Researcher: How does a nanobody grip a mostly helical surface where acidic side chains sit among aromatic and aliphatic ones? It has to cover the greasy patches while leaving the carboxylates with water or a polar partner. The target is a regulator of ribonuclease activity B domain-containing protein from Aequorivita.

Target sequence: MSRKKANKRIFEILHAFGDDGQEKRPVTHWFYFEKRKDLKLFESYAWDIGFQTSVKHLRKRKNYDKLLLIIYRVESVNKSFIDFDTMEFFEIAKKYNGIYDGWETPIEMD

Starting nanobody: EVQLVESGGGLVQAGGSLRLSCVASGITISGRSMAWYRQPPGNERDWVATIFRRGTFYADSVKGRFTVSRDNAKNTLYLQMNSLEPEDTATYYCWDYVNGIWGQGTLVTVSS

Computed backbone of the complex, before any changes:
């Protein structure tokens, strides 16, 4: 599923629960890197654009070490902005030998 | 071919102002994350400001004095520099995060 189609589906779910995205909520993006130096390059970019970050060292059953980078901030969500953000994050993560695994946000019902 | 060309640098007295331009070709800068960096003589490049689709961000040393902006119709990134100090003397570069490309730089010299 393309990134734009995945984003559209997330917004359809939000709208189905009466959430138009206007209320600020945590928005979290997930990235995987094999090398700490590559993660640090992406992390620097994330700080430059106003995100907070968290790093975890993961081990998997395949015995590969992975580094998880989580970037996040509290913001409203809009399909057009998210499409741009996720495309840019994908391109830059790829440049630094990382994998962008998508984003999530809680539903804000009222 | 993607190119970034900076201009607008020069000699200015402390307290003065300059506006730098970065004209992009080969890409459309609208909505892209772009930055200004500067390299003081004999030093490493330091981050100055970043423009993101949903905001602008500044190094502490330039907050309140510098403003990053863009003109989408001219495909040009700007850095408005006010209240210049001798410590702002540097070659200024624009940076495209997506392609990892620098411009050639424009020299700003601030005299006392």
């Amino acid at each position: 599923m393309s990134r734009k189609k995945a984003n559209k589906r997330i917004f359809e779910i939000l709208h189905a629960f009466g959430d138009d995205g206007q209320e600020k909520r945590p928005v979290t993006h997930w990235f995987y890197f094999e090398k700490r130096k590559d993660l640090k390059l992406f992390e620097s970019y994330a700080w430059d654009i106003g995100f907070q970050t968290s790093v975890k060292h993961l081990r998997k059953r395949k015995n590969y070490d992975k580094l998880l980078l989580i970037i996040y901030r509290v913001e409203s969500v809009n399909k057009s902005f998210i499409d741009f953000d996720t495309m840019e994050f994908f391109e830059i993560a790829k440049k630094y030998n990382g994998i962008y695994d998508g984003w999530e946000t809680p539903i804000e019902m009222d | 071919e993607v190119q970034l060309v900076e201009s607008g640098g020069g000699l200015v007295q402390a307290g003065g102002s300059l506006r730098l331009s970065c004209v992009a070709s080969g890409i459309t800068i609208s909505g892209r994350s772009m930055a200004w960096y500067r390299q003081p003589p004999g030093n490493e490049r330091d981050w100055v400001a970043t423009i993101f689709r949903r905001g602008t961000f500044y190094a502490d040393s330039v907050k309140g004095r510098f403003t990053v902006s863009r003109d989408n119709a001219k495909n040009t990134l700007y850095l408005q520099m006010n209240s210049l100090e001798p410590e702002d003397t540097a070659t200024y570069y624009c940076w495209d995060y997506v392609n990892g490309i620098w411009g050639q730089g424009t020299l700003v010299t601030v005299s006392s």

Modeller: All structures and binding effects here are predictions, with no binder made or assayed. Numbering runs sequentially along each chain, without an antibody scheme.

The starting binder's CDR1 hydrogen-bonds to target Glu88 through Ser33. CDR2 covers target Asp48, Ile49, Phe81, Phe84 and Asp85, while CDR3 reaches target Tyr45, Asp48, Glu88 and Ile92. This design is our initial baseline.

Researcher: What happens with glutamate in place of the binder's Phe57 and isoleucine in place of Tyr97?

Modeller: The predicted effect is strongly negative, and no reliable pose emerges. Phe57 in CDR2 rests on target Asp48, Ile49 and Gly50. Tyr97 in CDR3 lies against target Tyr45 and Asp48, hydrogen-bonding to the latter. Glutamate could repel that aspartate, and isoleucine cannot make the bond, so either mutation may be responsible.

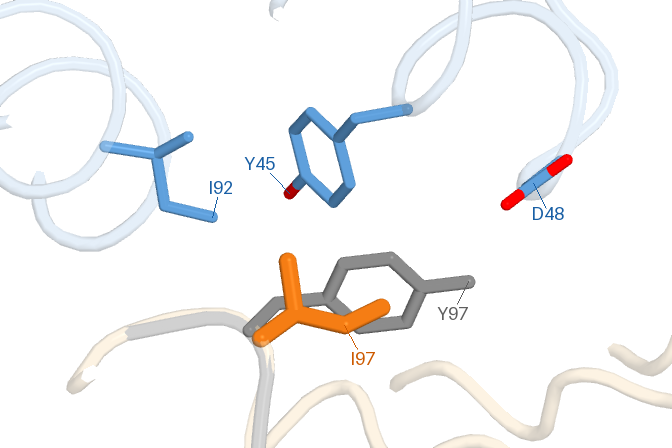
Isoleucine in place of Tyr97, overlaid on the earlier pose near target Tyr45, Asp48 and Ile92, with the old side chain gray, the new one orange and target residues blue. The close-ups each come from a single predicted structure, whose polar contacts are dashed; some don't hold up in repeat predictions, and the text doesn't count them.

Researcher: And asparagine in place of Phe52?

Modeller: That variant comes out ahead in the prediction and becomes the baseline. In CDR2, Phe52 presses on target Ile49 and Asp85, whereas asparagine only grazes Tyr45, Ile49 and Phe84. Elsewhere, binder Ser33 gains packing on target Tyr45, and Tyr97 a backbone hydrogen bond to target Tyr96. Binder Thr50, Phe57 and Val98 give up packing on target Asp48, Gly50 and Glu88, respectively. Removing a bulky ring beside a carboxylate may let the loops settle more comfortably.

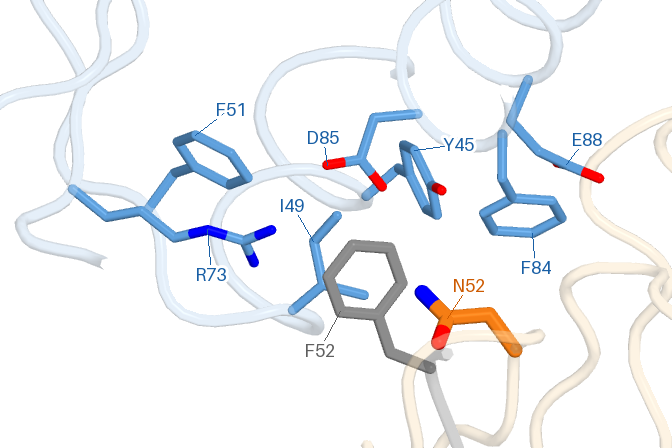
Asparagine in place of Phe52, near target Tyr45, Ile49, Phe84 and Asp85.

Researcher: With Asn52 kept, what about leucine in place of Ser33 and lysine in place of Thr50?

Modeller: The pair is predicted to destabilize the complex greatly, leaving its arrangement uncertain. Ser33 hydrogen-bonds to target Tyr45 and Glu88, which a leucine side chain cannot do. Thr50 in CDR2 only brushes target Asp48 and Ile49. Lysine might seem suited to the aspartate, but both replacements may be too large.

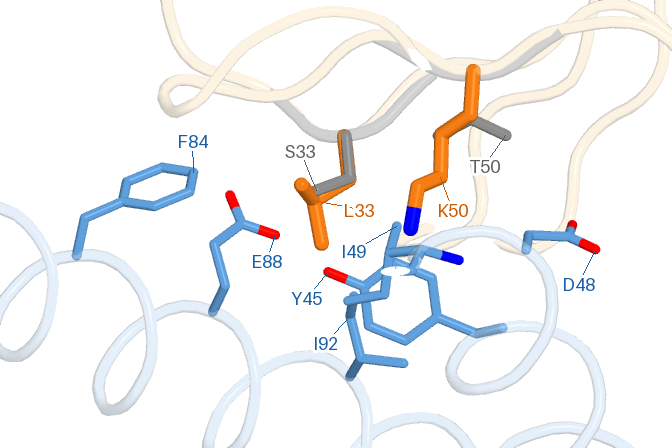
Leucine and lysine in place of Ser33 and Thr50, overlaid on the earlier pose near target Tyr45, Asp48 and Glu88.

Researcher: How about lysine in place of Phe57 with histidine in place of Tyr97?

Modeller: This falls far behind in the prediction, without a dependable pose. Phe57 covers target Ile49, and Tyr97 now engages target Tyr45, Asp48, Ile92 and Tyr96. Lysine puts a charge by a hydrophobic patch, while histidine may be too short to reproduce the tyrosine's bond to Asp48.

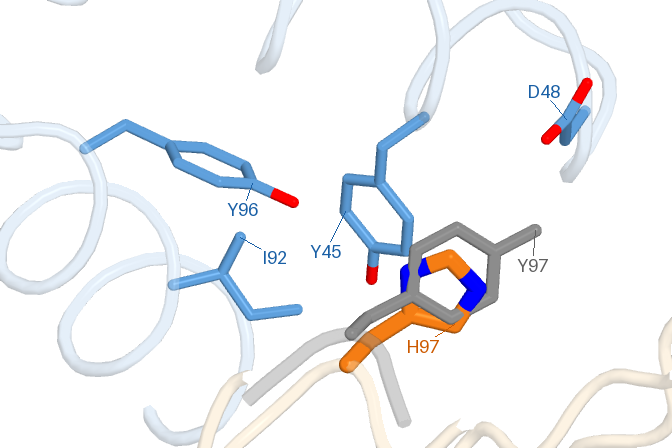
Histidine in place of Tyr97, near target Tyr45, Asp48, Ile92 and Tyr96.

Researcher: Suppose we have serine in place of Asn52 and isoleucine in place of Tyr97.

Modeller: The predicted effect is heavily negative, with no clear docking. Asn52 touches the target only lightly, so I suspect the loss of Tyr97's ring and its hydrogen bond to target Asp48. The serine's own effect remains unknown.

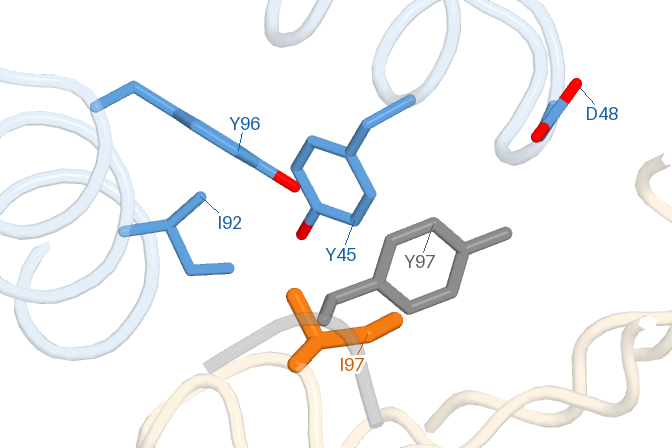
Isoleucine in place of Tyr97, near target Tyr45, Asp48, Ile92 and Tyr96.

Researcher: What does histidine in place of Arg54 do alone?

Modeller: It is predicted to destabilize the complex severely, and the pose becomes unreliable. Arg54 in CDR2 forms salt bridges with target Glu75 and Asp85 and lies against Phe81, although the target's positive Arg73 is close. A mostly neutral histidine probably gives up those bridges without supplying a good substitute.

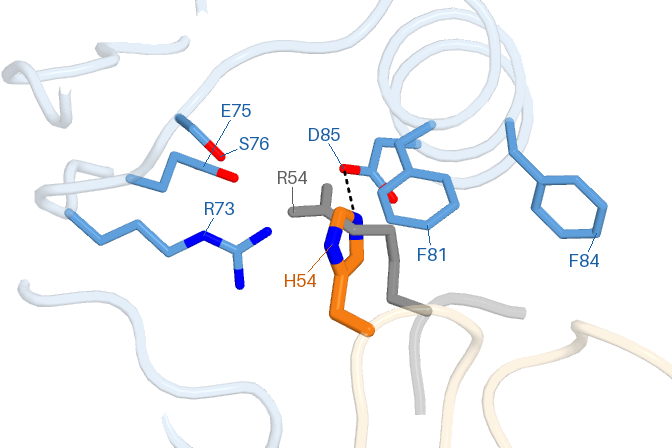
Histidine in place of Arg54, near target Arg73, Glu75, Phe81 and Asp85.

Researcher: And histidine in place of Ser33 with methionine in place of Tyr97?

Modeller: That variant lands far behind in the prediction and finds no convincing orientation. Histidine may crowd the spot where serine bonds to target Tyr45 and Glu88. Methionine can cover hydrophobic surface, but has no hydroxyl for target Asp48.

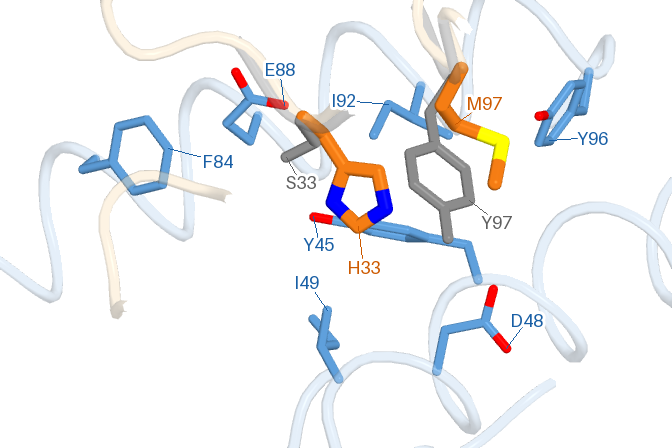
Histidine and methionine in place of Ser33 and Tyr97, overlaid on the earlier pose near target Tyr45, Asp48 and Glu88.

Researcher: What about leucine in place of Gly31 and asparagine in place of Tyr97?

Modeller: The predicted effect is sharply negative, with the binder's placement unresolved. Gly31 in CDR1 just skims target Phe84 and Glu88. Asparagine can donate hydrogen bonds, but probably lacks tyrosine's reach to target Asp48 and its broad face for Tyr45. The leucine cannot be judged separately.

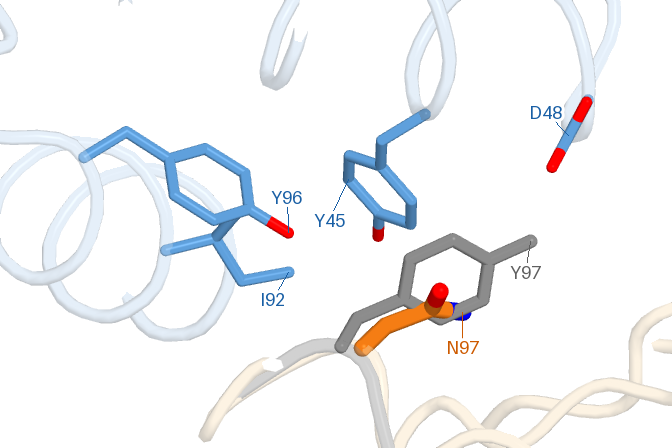
Asparagine in place of Tyr97, overlaid on the earlier pose near target Tyr45, Asp48 and Ile92.

Researcher: Then serine in place of Arg54 and phenylalanine in place of Tyr97?

Modeller: Together they are predicted to destabilize the complex substantially, and no trustworthy pose results. Phenylalanine keeps the ring but lacks the hydroxyl for target Asp48. Serine also forfeits the salt bridges to target Glu75 and Asp85, so this does not isolate the hydroxyl's value.

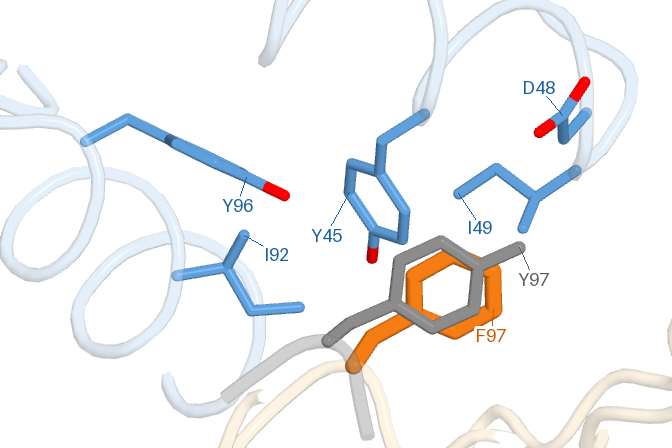
Phenylalanine in place of Tyr97, near target Tyr45, Asp48 and Ile92.

Researcher: How does tyrosine in place of Arg54 fare with proline in place of Trp95?

Modeller: It comes out far behind in the prediction, with no settled binding mode. Tyrosine removes the charge that pairs with target Glu75 and Asp85. Binder Trp95 makes only glancing contact with target Tyr96, but proline could distort the backbone at the base of CDR3.

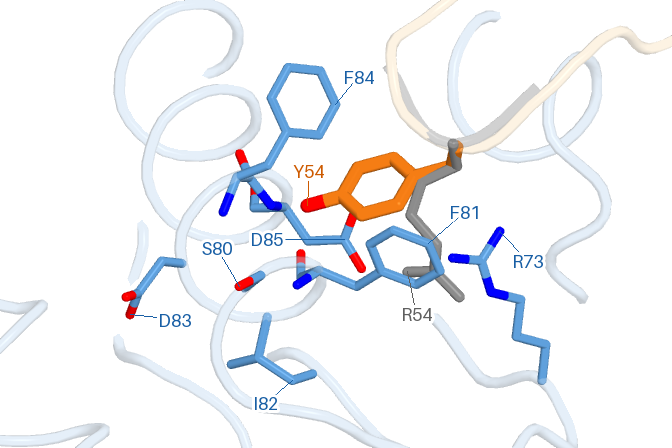
Tyrosine in place of Arg54, overlaid on the earlier pose near target Arg73, Phe81, Phe84 and Asp85.

Researcher: And valine in place of Arg54 by itself?

Modeller: The predicted effect is strongly negative, and the pose is again doubtful. Valine offers neither charge nor a side-chain hydrogen bond to the arginine's partners, target Glu75 and Asp85. Hydrophobicity near target Phe81 seems insufficient.

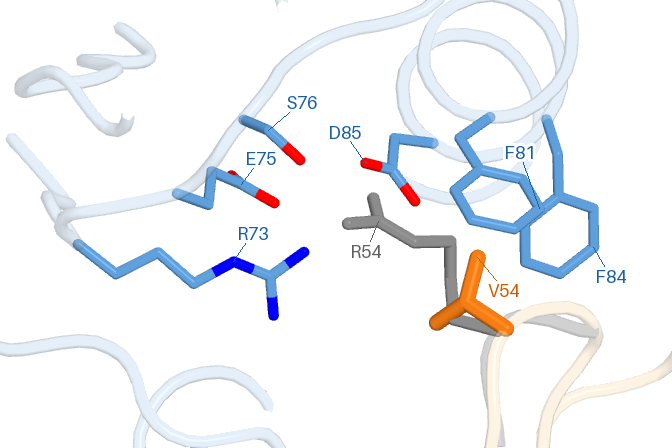
Valine in place of Arg54, overlaid on the earlier pose near target Glu75, Phe81 and Asp85.

Researcher: What of asparagine in place of Gly31 and leucine in place of Phe57?

Modeller: This variant comes out behind in the prediction. Asn31 makes fuller contact with target Phe84 than glycine does, Leu57 still covers target Ile49, and binder Val98 regains target Glu88. However, Ser33 loses its packing on target Tyr45, and Tyr97 loses target Ile92 and the backbone bond to Tyr96. Those losses may contribute, but neither mutation can be singled out.

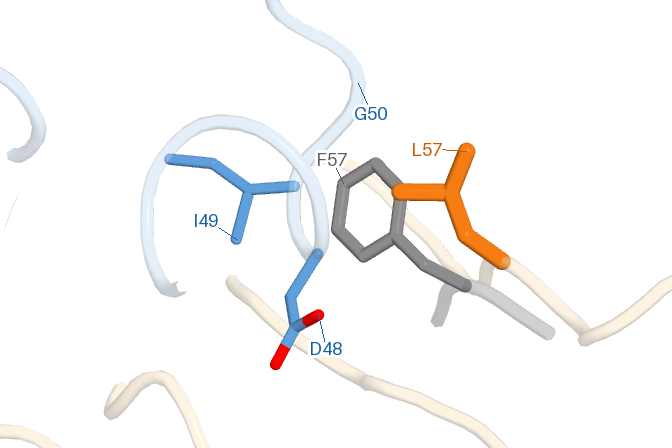
Leucine in place of Phe57, near target Asp48, Ile49 and Gly50.

Researcher: Consider leucine in place of Arg53 with arginine in place of Tyr97.

Modeller: The prediction puts it far behind, with no credible pose. Arg53 in CDR2 leans on target Phe84. Arginine at position 97 could in principle pair with target Asp48, but may replace the ring's packing on Tyr45 and Ile92 poorly.

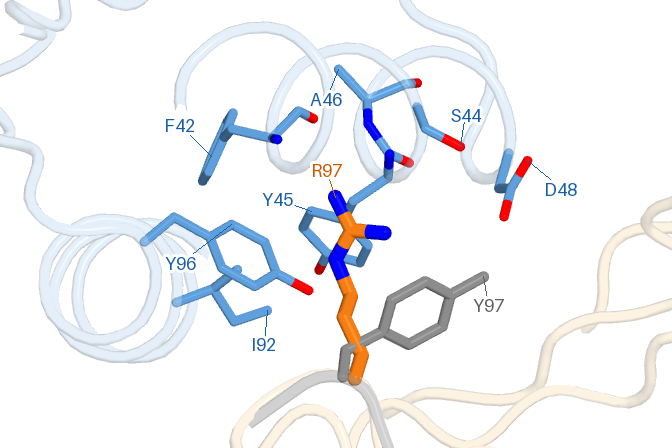
Arginine in place of Tyr97, overlaid on the earlier pose near target Tyr45, Asp48 and Ile92.

Researcher: What about valine in place of Gly31 and leucine in place of Val98?

Modeller: The pair is predicted to stabilize the complex, and both mutations join the baseline. Val31 merely brushes target Phe84. In CDR3, Leu98 keeps valine's contact with target Ile92 and extends to Glu91. Binder Arg53 gains a hydrogen bond to target Ser80, and Arg54 packs against target Arg73.

Leucine's reach is a plausible benefit, though it is not isolated. The same Ser33 and Tyr97 contacts disappear as with Asn31 and Leu57, so those losses alone cannot explain that earlier setback.

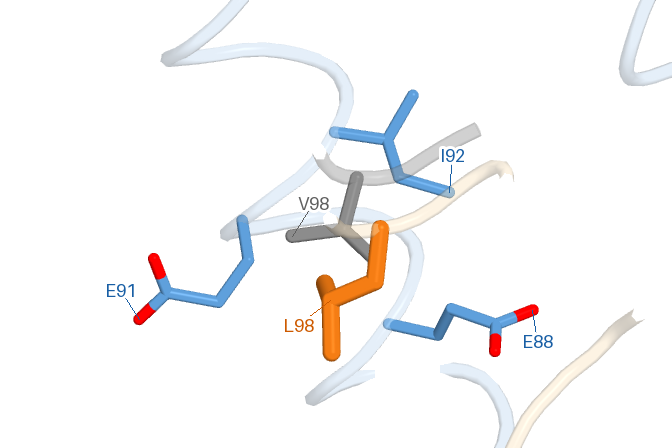
Leucine in place of Val98, near target Glu88, Glu91 and Ile92.

Researcher: On that baseline, what do lysine in place of Arg32 and phenylalanine in place of Trp95 do?

Modeller: Their predicted effect is strongly negative. Arg32 in CDR1 grazes target Phe84 and Glu88, and lysine grazes only Glu88. Either aromatic at position 95 just reaches target Tyr96. Binder Tyr97 recovers its backbone bond to Tyr96, while Arg54 loses its packing on target Arg73. These small shifts don't explain so large a drop.

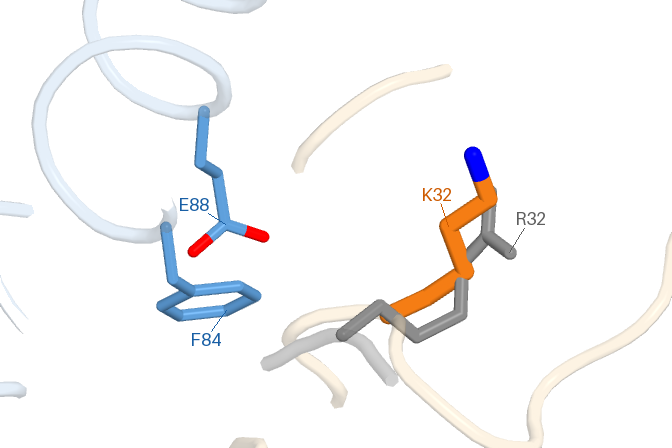
Lysine in place of Arg32, near target Phe84 and Glu88.

Researcher: And asparagine in place of Arg54 with tryptophan in place of Phe57?

Modeller: This comes out ahead in the prediction and becomes the baseline. Asn54 gives up the salt bridges, but hydrogen-bonds to target Asp85 and the backbone of Phe81, and nestles against Phe81 and Phe84. It also removes a positive charge beside target Arg73. Trp57 keeps the packing on target Ile49 and adds a hydrogen bond to its backbone, which phenylalanine's ring cannot make.

So position 54 can do without a charge, at least alongside Trp57. The compact amide may fit its partners in a way the other replacements do not, though the credit belongs to the pair.

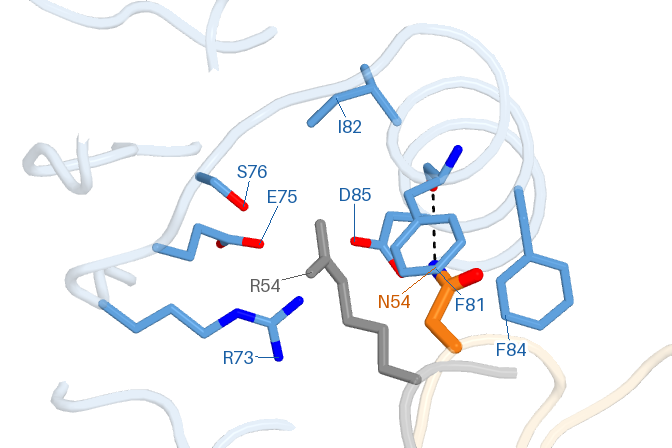
Asparagine in place of Arg54, near target Arg73, Phe81, Phe84 and Asp85.

Researcher: What happens with tyrosine in place of both Ser33 and Arg53?

Modeller: That is predicted to destabilize the complex greatly, leaving no well-defined pose. Ser33 holds target Glu88 through backbone and side chain, while Arg53 bonds to target Ser80 and lies on Phe84. Two bulky rings may disrupt these close contacts.

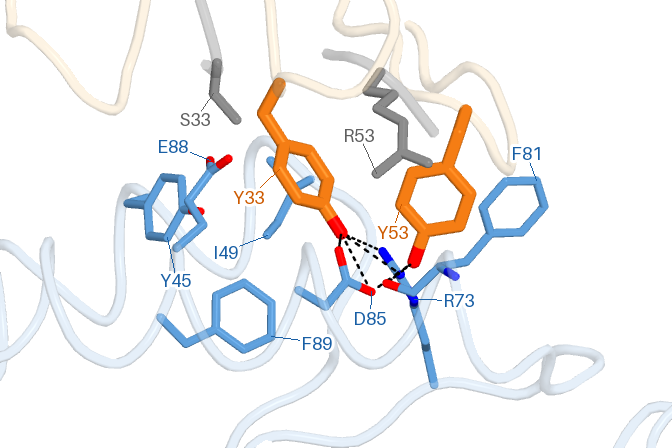
Tyrosine in place of Ser33 and Arg53, near target Tyr45, Phe81, Asp85 and Glu88.

Researcher: And leucine in place of Trp57?

Modeller: The variant falls far behind in the prediction. Leucine still covers target Ile49 but loses the bond to its backbone. Binder Asn52 and Asn54 also lose packing on target Phe84, and Asn54 its bond to Phe81. New packing by Val31 on target Phe84 and Arg53 on target Phe81 does not compensate. This single mutation suggests that tryptophan helps position the whole CDR2 loop.

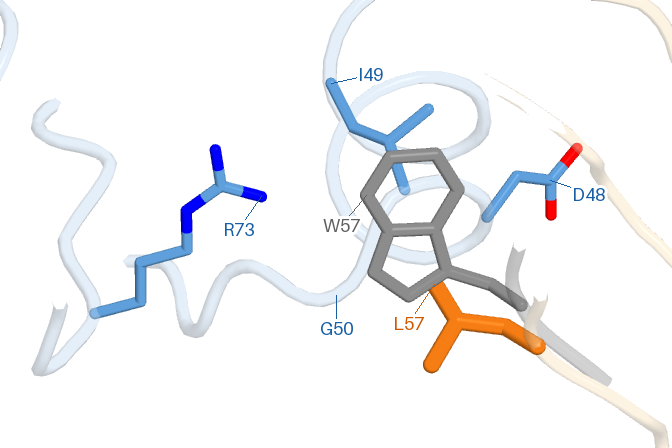
Leucine in place of Trp57, near target Asp48, Ile49 and Gly50.

Researcher: What about isoleucine in place of Thr50 and proline in place of Gly100?

Modeller: The predicted effect is heavily negative, and the docking is uncertain. Thr50 now sits against target Asp48, where isoleucine would put more hydrocarbon beside a carboxylate. Gly100 has no persistent target contact, but proline could reshape CDR3.

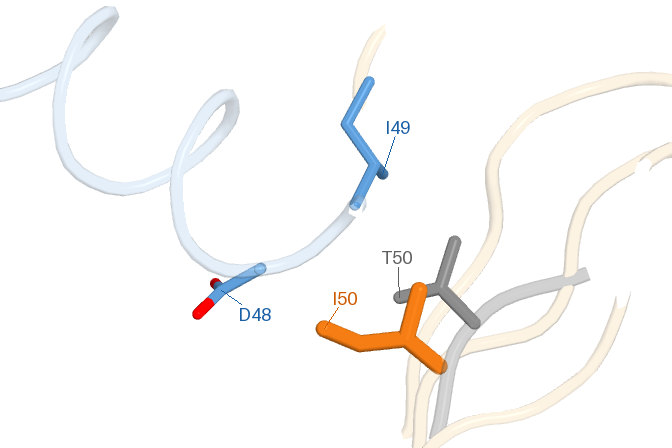
Isoleucine in place of Thr50, near target Asp48 and Ile49.

Researcher: Which design leads overall?

Modeller: The one carrying Val31, Asn52, Asn54, Trp57 and Leu98. It comes out far ahead of the start in the prediction, with a confidently modelled interface.

Final nanobody: EVQLVESGGGLVQAGGSLRLSCVASGITISVRSMAWYRQPPGNERDWVATINRNGTWYADSVKGRFTVSRDNAKNTLYLQMNSLEPEDTATYYCWDYLNGIWGQGTLVTVSS

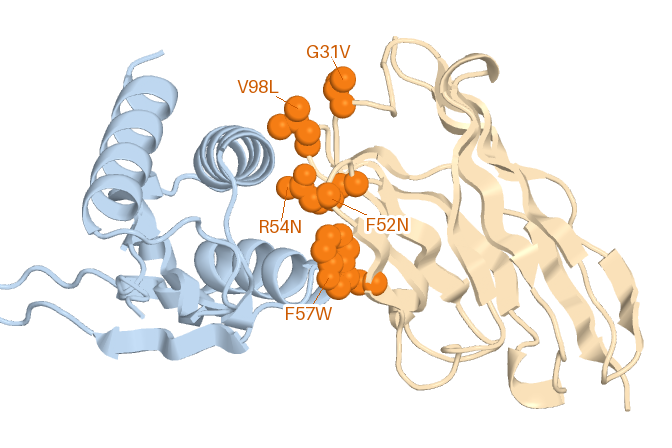
The final complex, with the target pale blue, the binder pale orange and side chains that differ from the start as orange spheres.

Researcher: What does this target want from a binder?

Modeller: The predictions favor packing combined with well-placed hydrogen bonds. Binder Tyr97 covers target Tyr45 and bonds to Asp48, which also meets framework Tyr37 and Trp47, along with Thr50. A small polar Ser33 holds target Glu88. Trp57 supplies both a broad ring and a donor for target Ile49, and aliphatic Leu98 spans target Glu91 and Ile92. Around target Ser80, Phe81, Phe84 and Asp85, the favored arrangement is compact amides at binder positions 52 and 54 flanking Arg53.

The predictions disfavor leucine at 57 and histidine or valine at 54. They also caution against replacing Tyr97, enlarging Ser33 or Thr50, or putting proline in CDR3, though that evidence comes only from paired mutations.